# An antibody Fv against an arthropod collagen-like protein

Let's begin with an arginine. It sits in a loop of our target, a collagen alpha-1(XI) chain-like protein from Arthropoda, and offers a partner both a positive charge and a flat face to pack against.

Here is the target, possibly just one domain of the protein: MPYDAVYVYCNMSSGGETCVFPDIHSSQMPNIPWRKEGDKTDWYSNLRGGFKITYETVGPVQMNFLRLLSQNGYQNFTYTCINSAAWFNAKSNSYDMAVKFMGENSIQFSSEQGSPKVDVLVDGCKTRKSKSETVFEIRTNKLDSLPLTDFYPIDYGLPHQAFGFEVGPVCFK

And here is our starting antibody Fv: VH: QVQLVQSGAEVKKPGASVKVSCETSGYSFKYYEISWVRQAPGHGLEWMGWINPLKGDTNYAQKLQGRVTMTTDTSTSTAYMELRSLRSDDTAVYYCARAPPPQFYLDYWGQGTLVTVSS VL: DIQMTQSPSSVSASVGDRVTITCRASQGIDSYLAWFQHKPGKAPKLLIYAASSLQSGVPSRFSGSGSGTDFTLTISSLQPEDFATYYCQQYYKEPYTFGQGTRLEIK

Co-folded model of the target and the binder:
Amino acid sequence: MPYDAVYVYCNMSSGGETCVFPDIHSSQMPNIPWRKEGDKTDWYSNLRGGFKITYETVGPVQMNFLRLLSQNGYQNFTYTCINSAAWFNAKSNSYDMAVKFMGENSIQFSSEQGSPKVDVLVDGCKTRKSKSETVFEIRTNKLDSLPLTDFYPIDYGLPHQAFGFEVGPVCFK
Amino acid sequence: QVQLVQSGAEVKKPGASVKVSCETSGYSFKYYEISWVRQAPGHGLEWMGWINPLKGDTNYAQKLQGRVTMTTDTSTSTAYMELRSLRSDDTAVYYCARAPPPQFYLDYWGQGTLVTVSS
Amino acid sequence: DIQMTQSPSSVSASVGDRVTITCRASQGIDSYLAWFQHKPGKAPKLLIYAASSLQSGVPSRFSGSGSGTDFTLTISSLQPEDFATYYCQQYYKEPYTFGQGTRLEIK
């Protein structure tokens, strides 16, 4: 059995939620003009230079322990952009460029009907213009779907496009 | 500080193989690609390929496909380049260089390893 | 393969001079262009990446410009330590090709 301390953030002012930060090397990326081969998109972890978002500081056993002690969880994800839609595409008046998310147990979050809910707190990227951001919140009582481990960007690959991201802590309560 | 330190000069006969090492320090080895570049005497620089230590994937210059193998050892933060079936025109200084994601420009280079192929 | 052509092949200049080296790509490479300084017996040193971004620790007398196919490295006031061979490299499409080099000599 591990003897290591569990390294978590406790937010007592919010009623005692416990938060786990992603590993620092996987938690963010500045705006980069990501390239795609032909018209093919892919999961961020499959892009050259991409990677999965990891939580090795806590590890899977301790993460599951936090889930078992909780009823609800949430995690924020910020998509930063230059000429790159993240959710709503104001030009096409649709969600054709909406990012997808991958959680644990291969559970995906998307804009499609029937998908687990994705809340968009700020959608600055919808106009596909200068530097902005879109802030997502995944809030669920299906705790085995958290934390987020990957995302699927859509609107990139043209010369004047860029995206980056910042992954918030996964919080259980 | 970032450092890349390469193995010493080698003299080889045609048909032999050479394996050059590139020991790194001062950064998180597995999160940066390593590219290999060579320069034959009197010639410019020639890109040979890259390896991603985290994922293990590689991409080699087409002219070297089948003769080159790039590997890493994360426990020693060391990259390796092996070139097989050596020819006299493989005589060159071989460099390793770090390529930070996601743009992969070559920001820090090793000191170079002279490989001489002569009969 | 994308061909990178540098001009001039060599230049003689004095300390304090302004020197301009150009690099042309055979097809568009956006801003995926780096400049390197190379002295005999030493490792190449990155000066400029993304066509115009100055690498940390590189003196501000070095600057880069251009996009697409035509690129320029400028040294605004030569110093004694700047005499070297300079290379451009495209990192837009594999194989990542280098220019043939420009040798900068003391006059």

Every structure and every change in binding you'll meet is computed, not measured. Numbering runs sequentially along each chain, without an antibody scheme.

Our arginine is target R48. Heavy-chain E33 and light-chain E94 form salt bridges with it, while heavy-chain W50 and light-chain Y96 lie against it. Another arginine, target R35, meets light-chain Y32, Y91 and Y92. We compare each mutant with the parent sequence, meaning the best design so far.

## Around target R48

When you put heavy-chain E33Q into the binder, predicted affinity falls sharply. This CDR-H1 glutamate pairs with target R48, and glutamine keeps its shape without its charge. The mutant cannot be placed reliably on the target, so the lost charge is only a likely explanation.

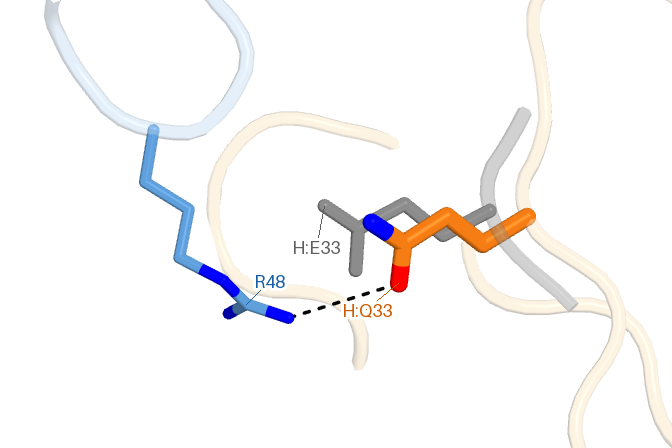
Heavy-chain E33Q, with the old side chain in gray, the new one in orange and target R48 in blue. Dashes in these pictures mark polar contacts in a single prediction; the text counts only contacts that most of the models share.

Introduced together, heavy-chain F104L and light-chain E94S give a modelled affinity that is badly compromised. In the parent sequence, the CDR-H3 phenylalanine covers target R48 and G49, and the CDR-L3 glutamate bridges to R48. No trustworthy complex emerges, and we cannot divide the blame.

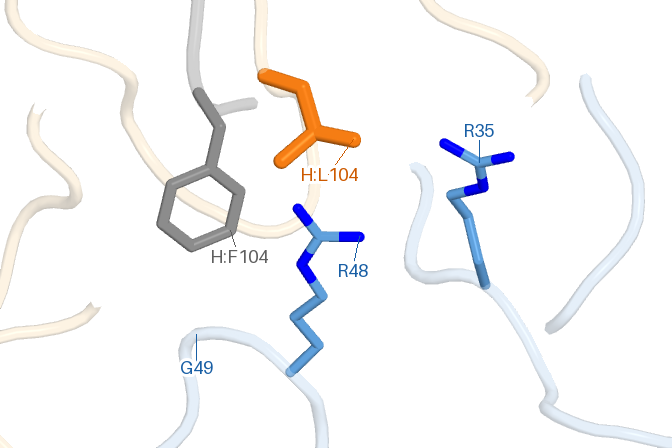
Heavy-chain F104L beside target R35, R48 and G49.

## The light-chain face

For this binder, light-chain Y32D with Y92L is predicted to be roughly binding-neutral. Position 32, in CDR-L1, trades packing on target R35 and a hydrogen bond to the target P33 backbone for a salt bridge with R35. Leucine at 92, in CDR-L3, still touches R35 but loses the backbone hydrogen bond. Gains and losses may cancel, and the parent sequence stays.

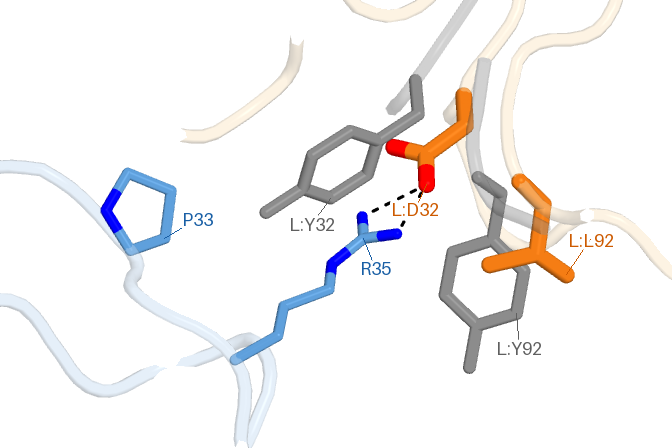
Light-chain Y32D and Y92L with target P33 and R35.

Our comment on light-chain D30Y: it seems not to matter for computed binding. Aspartate only grazes target P159, whereas tyrosine rests against it. That extra contact brings no clear benefit, and the substitution is not kept.

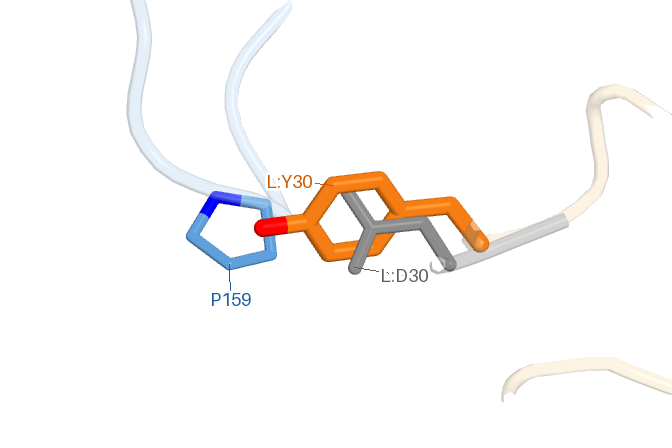
Light-chain D30Y next to target P159.

The predicted interaction between the target and the light-chain Y92L, E94L mutant suffers greatly. The original residues hold target R35 and R48 respectively, and the mutant's placement is uncertain. Since Y92L is tolerated alongside Y32D, suspicion falls on removing the acid at 94.

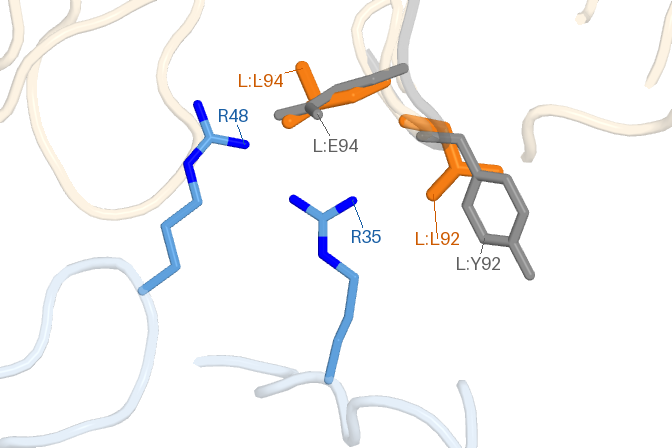
Light-chain Y92L and E94L with target R35 and R48.

## The heavy-chain loops

Set against the parent sequence, heavy-chain K55Y underperforms by a wide margin in the prediction. This CDR-H2 lysine donates hydrogen bonds to the backbone of target S45, L47 and G50. We get no dependable structure, but tyrosine presumably cannot replace an ammonium group nestled among carbonyl oxygens.

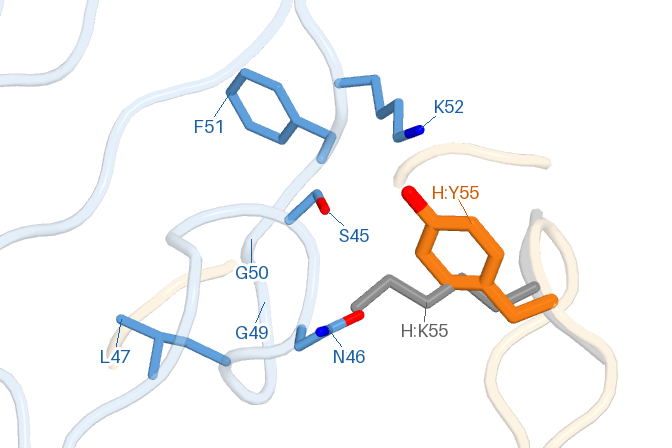
Heavy-chain K55Y laid onto the earlier pose, near target S45, L47 and G50.

When you put in heavy-chain K55R, expected affinity falls, though less steeply. Arginine keeps the positive charge, yet its contacts cannot be assigned with confidence. Perhaps its broad, flat tip fits that backbone pocket less well than lysine's compact one.

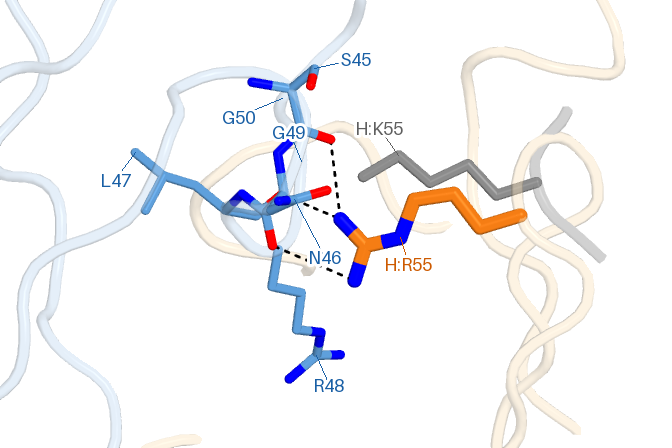
Heavy-chain K55R beside target S45 through G50.

Introduced into the binder, heavy-chain E33D gives a predicted affinity that is severely compromised. Aspartate keeps the charge but is one carbon shorter, and no settled binding geometry appears. Together with E33Q, this suggests the bridge to target R48 needs both charge and reach.

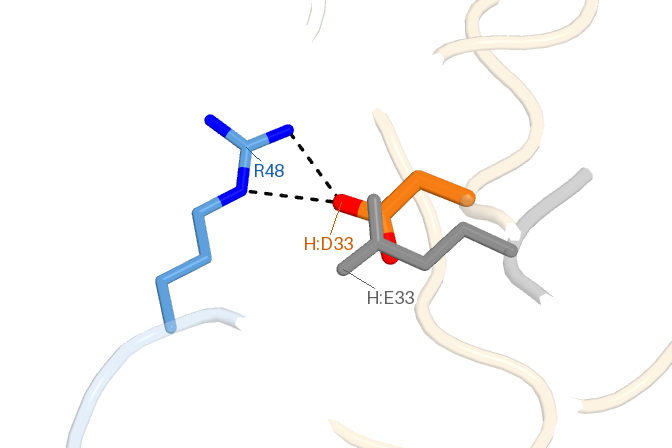
Heavy-chain E33D with target R48.

For this binder, heavy-chain K55L with light-chain D30W and Y32F greatly hinders modelled binding. Leucine cannot make the lysine's hydrogen bonds, phenylalanine lacks the hydroxyl that meets target P33, and tryptophan adds bulk near target P159. The complex is unresolved, though losing the lysine could be explanation enough.

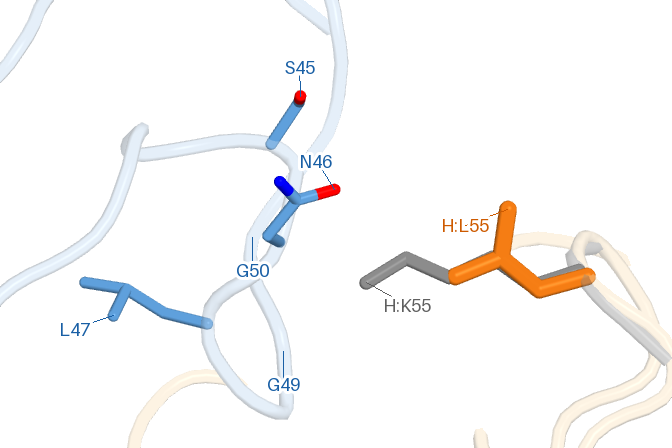
Heavy-chain K55L overlaid on the earlier pose, near target S45, L47 and G50.

Our comment on heavy-chain P102S: it seems to hurt predicted binding badly. This CDR-H3 proline sits against target M29, I32 and W34, a hydrophobic patch. With no credible pose, we can only infer that small, polar serine gives up both nonpolar contact and loop rigidity. The parent sequence is still our starting design.

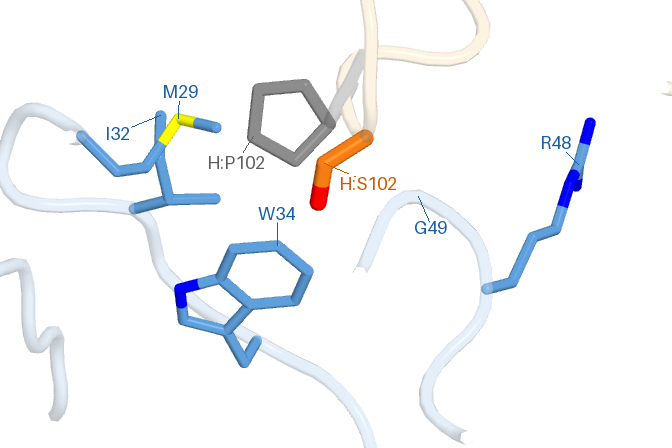
Heavy-chain P102S placed on the earlier pose, near target M29, I32 and W34.

## Along target P33 to R35, and across to G49

The computed interaction between the target and the light-chain Y32W, Y92R mutant benefits. Tryptophan gives up the hydrogen bond to target P33 but spreads across P33, W34 and R35. Arginine at 92 keeps the backbone hydrogen bond to R35, without tyrosine's packing. Elsewhere, heavy-chain P101 meets target M29, and light-chain D30 settles onto target P159. The larger ring plausibly helps, but neither substitution is tested alone. Both enter the parent sequence.

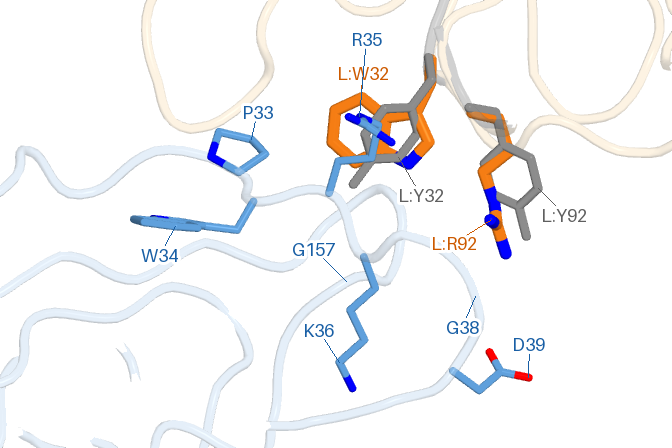
Light-chain Y32W and Y92R, with the old binder laid onto the new pose, near target P33 through K36.

Set against this new parent sequence, heavy-chain N52F is predicted to outperform it by far. The CDR-H2 asparagine hardly reaches target G49, while phenylalanine lies on it, and heavy-chain P102 picks up contact with target M29. Glycine leaves its backbone exposed, which probably suits a flat ring. We carry this substitution forward.

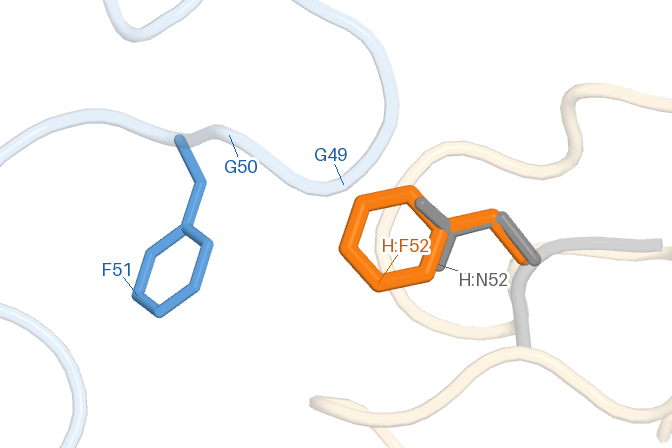
Heavy-chain N52F beside target G49, G50 and F51.

## CDR-L3 and the edges of the site

When you put in heavy-chain A99S with light-chain S31N and E94D, predicted affinity rises. In the current parent sequence, light-chain E94 lies near a like charge, target E37; the shorter aspartate instead pairs with target R48. Heavy-chain S99 makes no steady contact, and light-chain N31 just brushes target P159.

The neighbours shift too. Heavy-chain P102 gains a backbone-to-backbone hydrogen bond with target R35, and heavy-chain F104 packs against that arginine. Light-chain R92 switches its hydrogen bonding from R35 to the target K36 backbone, and light-chain Y96 loses its bond to R48. Relieved repulsion is a reasonable guess, but the substitutions arrive together, and all three join the parent sequence.

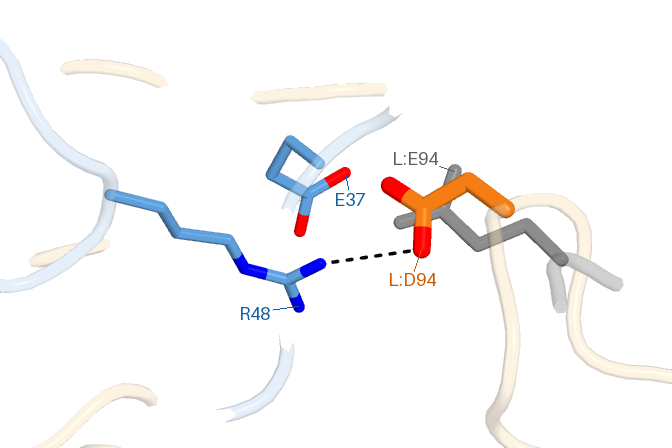
Light-chain E94D with target E37 and R48.

Introduced into this binder, light-chain R92Y gives an expected affinity that is heavily compromised. The restored tyrosine bonds through its backbone to target R35, and the K36 bond goes. Light-chain Y96 regains its bond to target R48, but light-chain D94 loses its salt bridge, and heavy-chain P102 lets go of target M29 and R35. The cost may lie in this wider rearrangement.

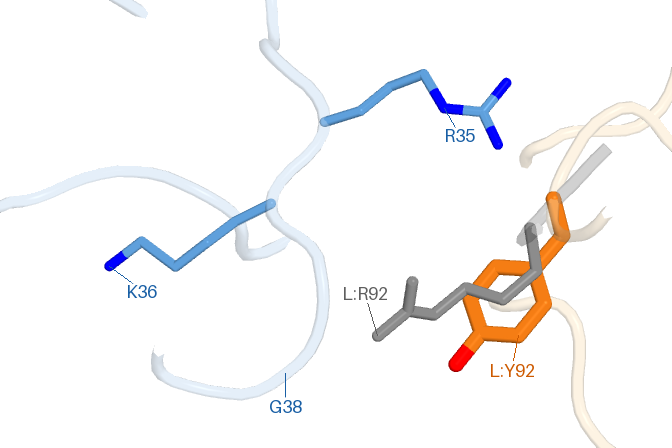
Light-chain R92Y near target R35, K36 and G38.

For this binder, light-chain Y91H with R92S hinders modelled binding. Both new residues bond to target R35 through their backbones, and the K36 bond disappears. Despite new contacts elsewhere, including heavy-chain S28 on target H25, heavy-chain P102 again releases M29 and R35, and light-chain W32 slips off target W34. Those losses apparently outweigh the gains.

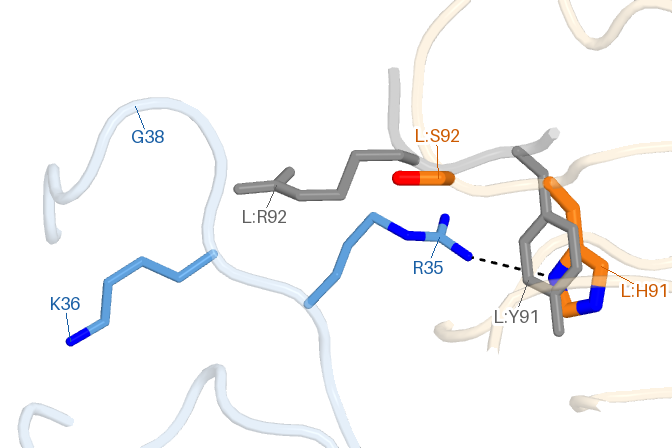
Light-chain Y91H and R92S with target R35, K36 and G38.

The predicted interaction between the target and the mutant combining heavy-chain Y31W and F104A with light-chain R92Y suffers greatly. The CDR-H1 tryptophan adds target S26 to its predecessor's contacts with H25 and F51. But alanine scarcely reaches target R48, where phenylalanine covers R35, R48 and G49, and the K36 bond and the same heavy-chain P102 contacts vanish. R92Y is costly alone, so we cannot judge its companions separately.

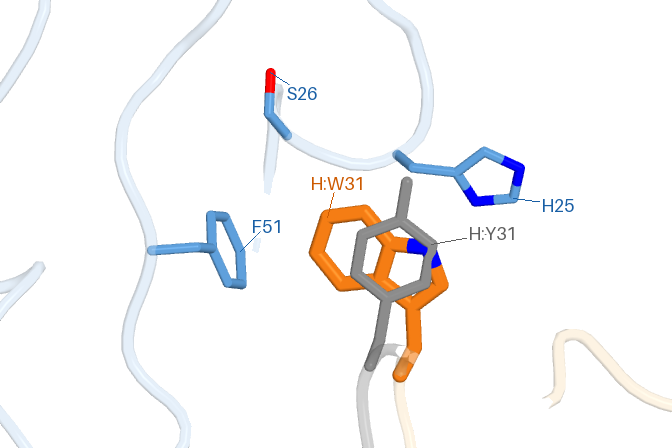
Heavy-chain Y31W beside target H25, S26 and F51.

Set against the parent sequence, light-chain D30Y with R92L roughly matches it in computed binding. Tyrosine extends from target P159 to L158, while leucine exchanges the target K36 bond for a backbone bond to R35. Here heavy-chain P102 keeps its contacts. Either the K36 bond is dispensable or the tyrosine compensates; neither substitution is kept.

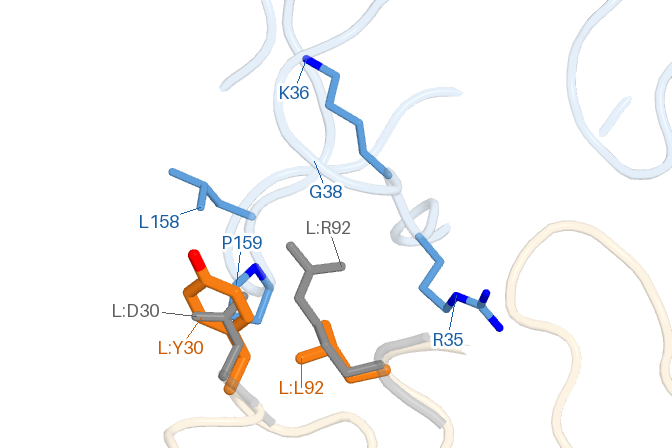
Light-chain D30Y and R92L with target R35, K36, L158 and P159.

## The whole interface

Our best design carries heavy-chain N52F and A99S with light-chain S31N, Y32W, Y92R and E94D. Its interface is confidently modelled, and its predicted binding is far better than at the start.

Here is its sequence: VH: QVQLVQSGAEVKKPGASVKVSCETSGYSFKYYEISWVRQAPGHGLEWMGWIFPLKGDTNYAQKLQGRVTMTTDTSTSTAYMELRSLRSDDTAVYYCARSPPPQFYLDYWGQGTLVTVSS VL: DIQMTQSPSSVSASVGDRVTITCRASQGIDNWLAWFQHKPGKAPKLLIYAASSLQSGVPSRFSGSGSGTDFTLTISSLQPEDFATYYCQQYRKDPYTFGQGTRLEIK

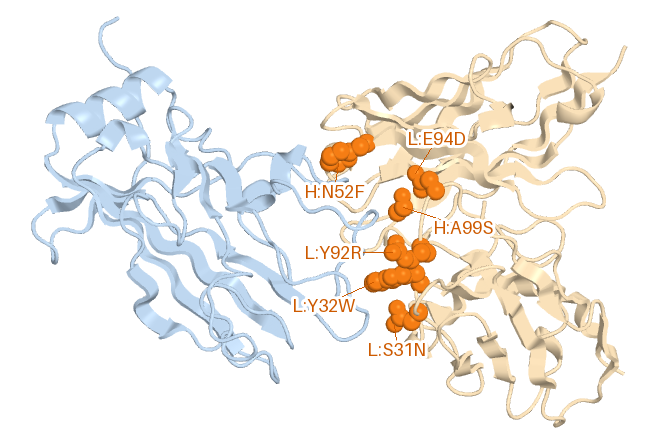
The final complex, with the target pale blue, the binder pale orange and side chains that differ from the start as orange spheres.

So what does this target want? Around target R48, the predictions favor acids of particular lengths: glutamate at heavy-chain 33 and, on less direct evidence, aspartate at light-chain 94. They favor lysine at heavy-chain 55 for the target's backbone carbonyls, proline at heavy-chain 102 for the hydrophobic patch, and phenylalanine at heavy-chain 52 over target G49.

They also lean toward phenylalanine at heavy-chain 104 and tryptophan at light-chain 32, though these positions change only in combinations. At light-chain 92, the finished interface prefers arginine to tyrosine, with leucine tolerated alongside D30Y.

The things to avoid are neutralizing either acid, shrinking the CDR-H3 contacts, and trusting a substitution because it looks conservative. Even heavy-chain E33D and K55R, which preserve charge, are predicted to weaken binding.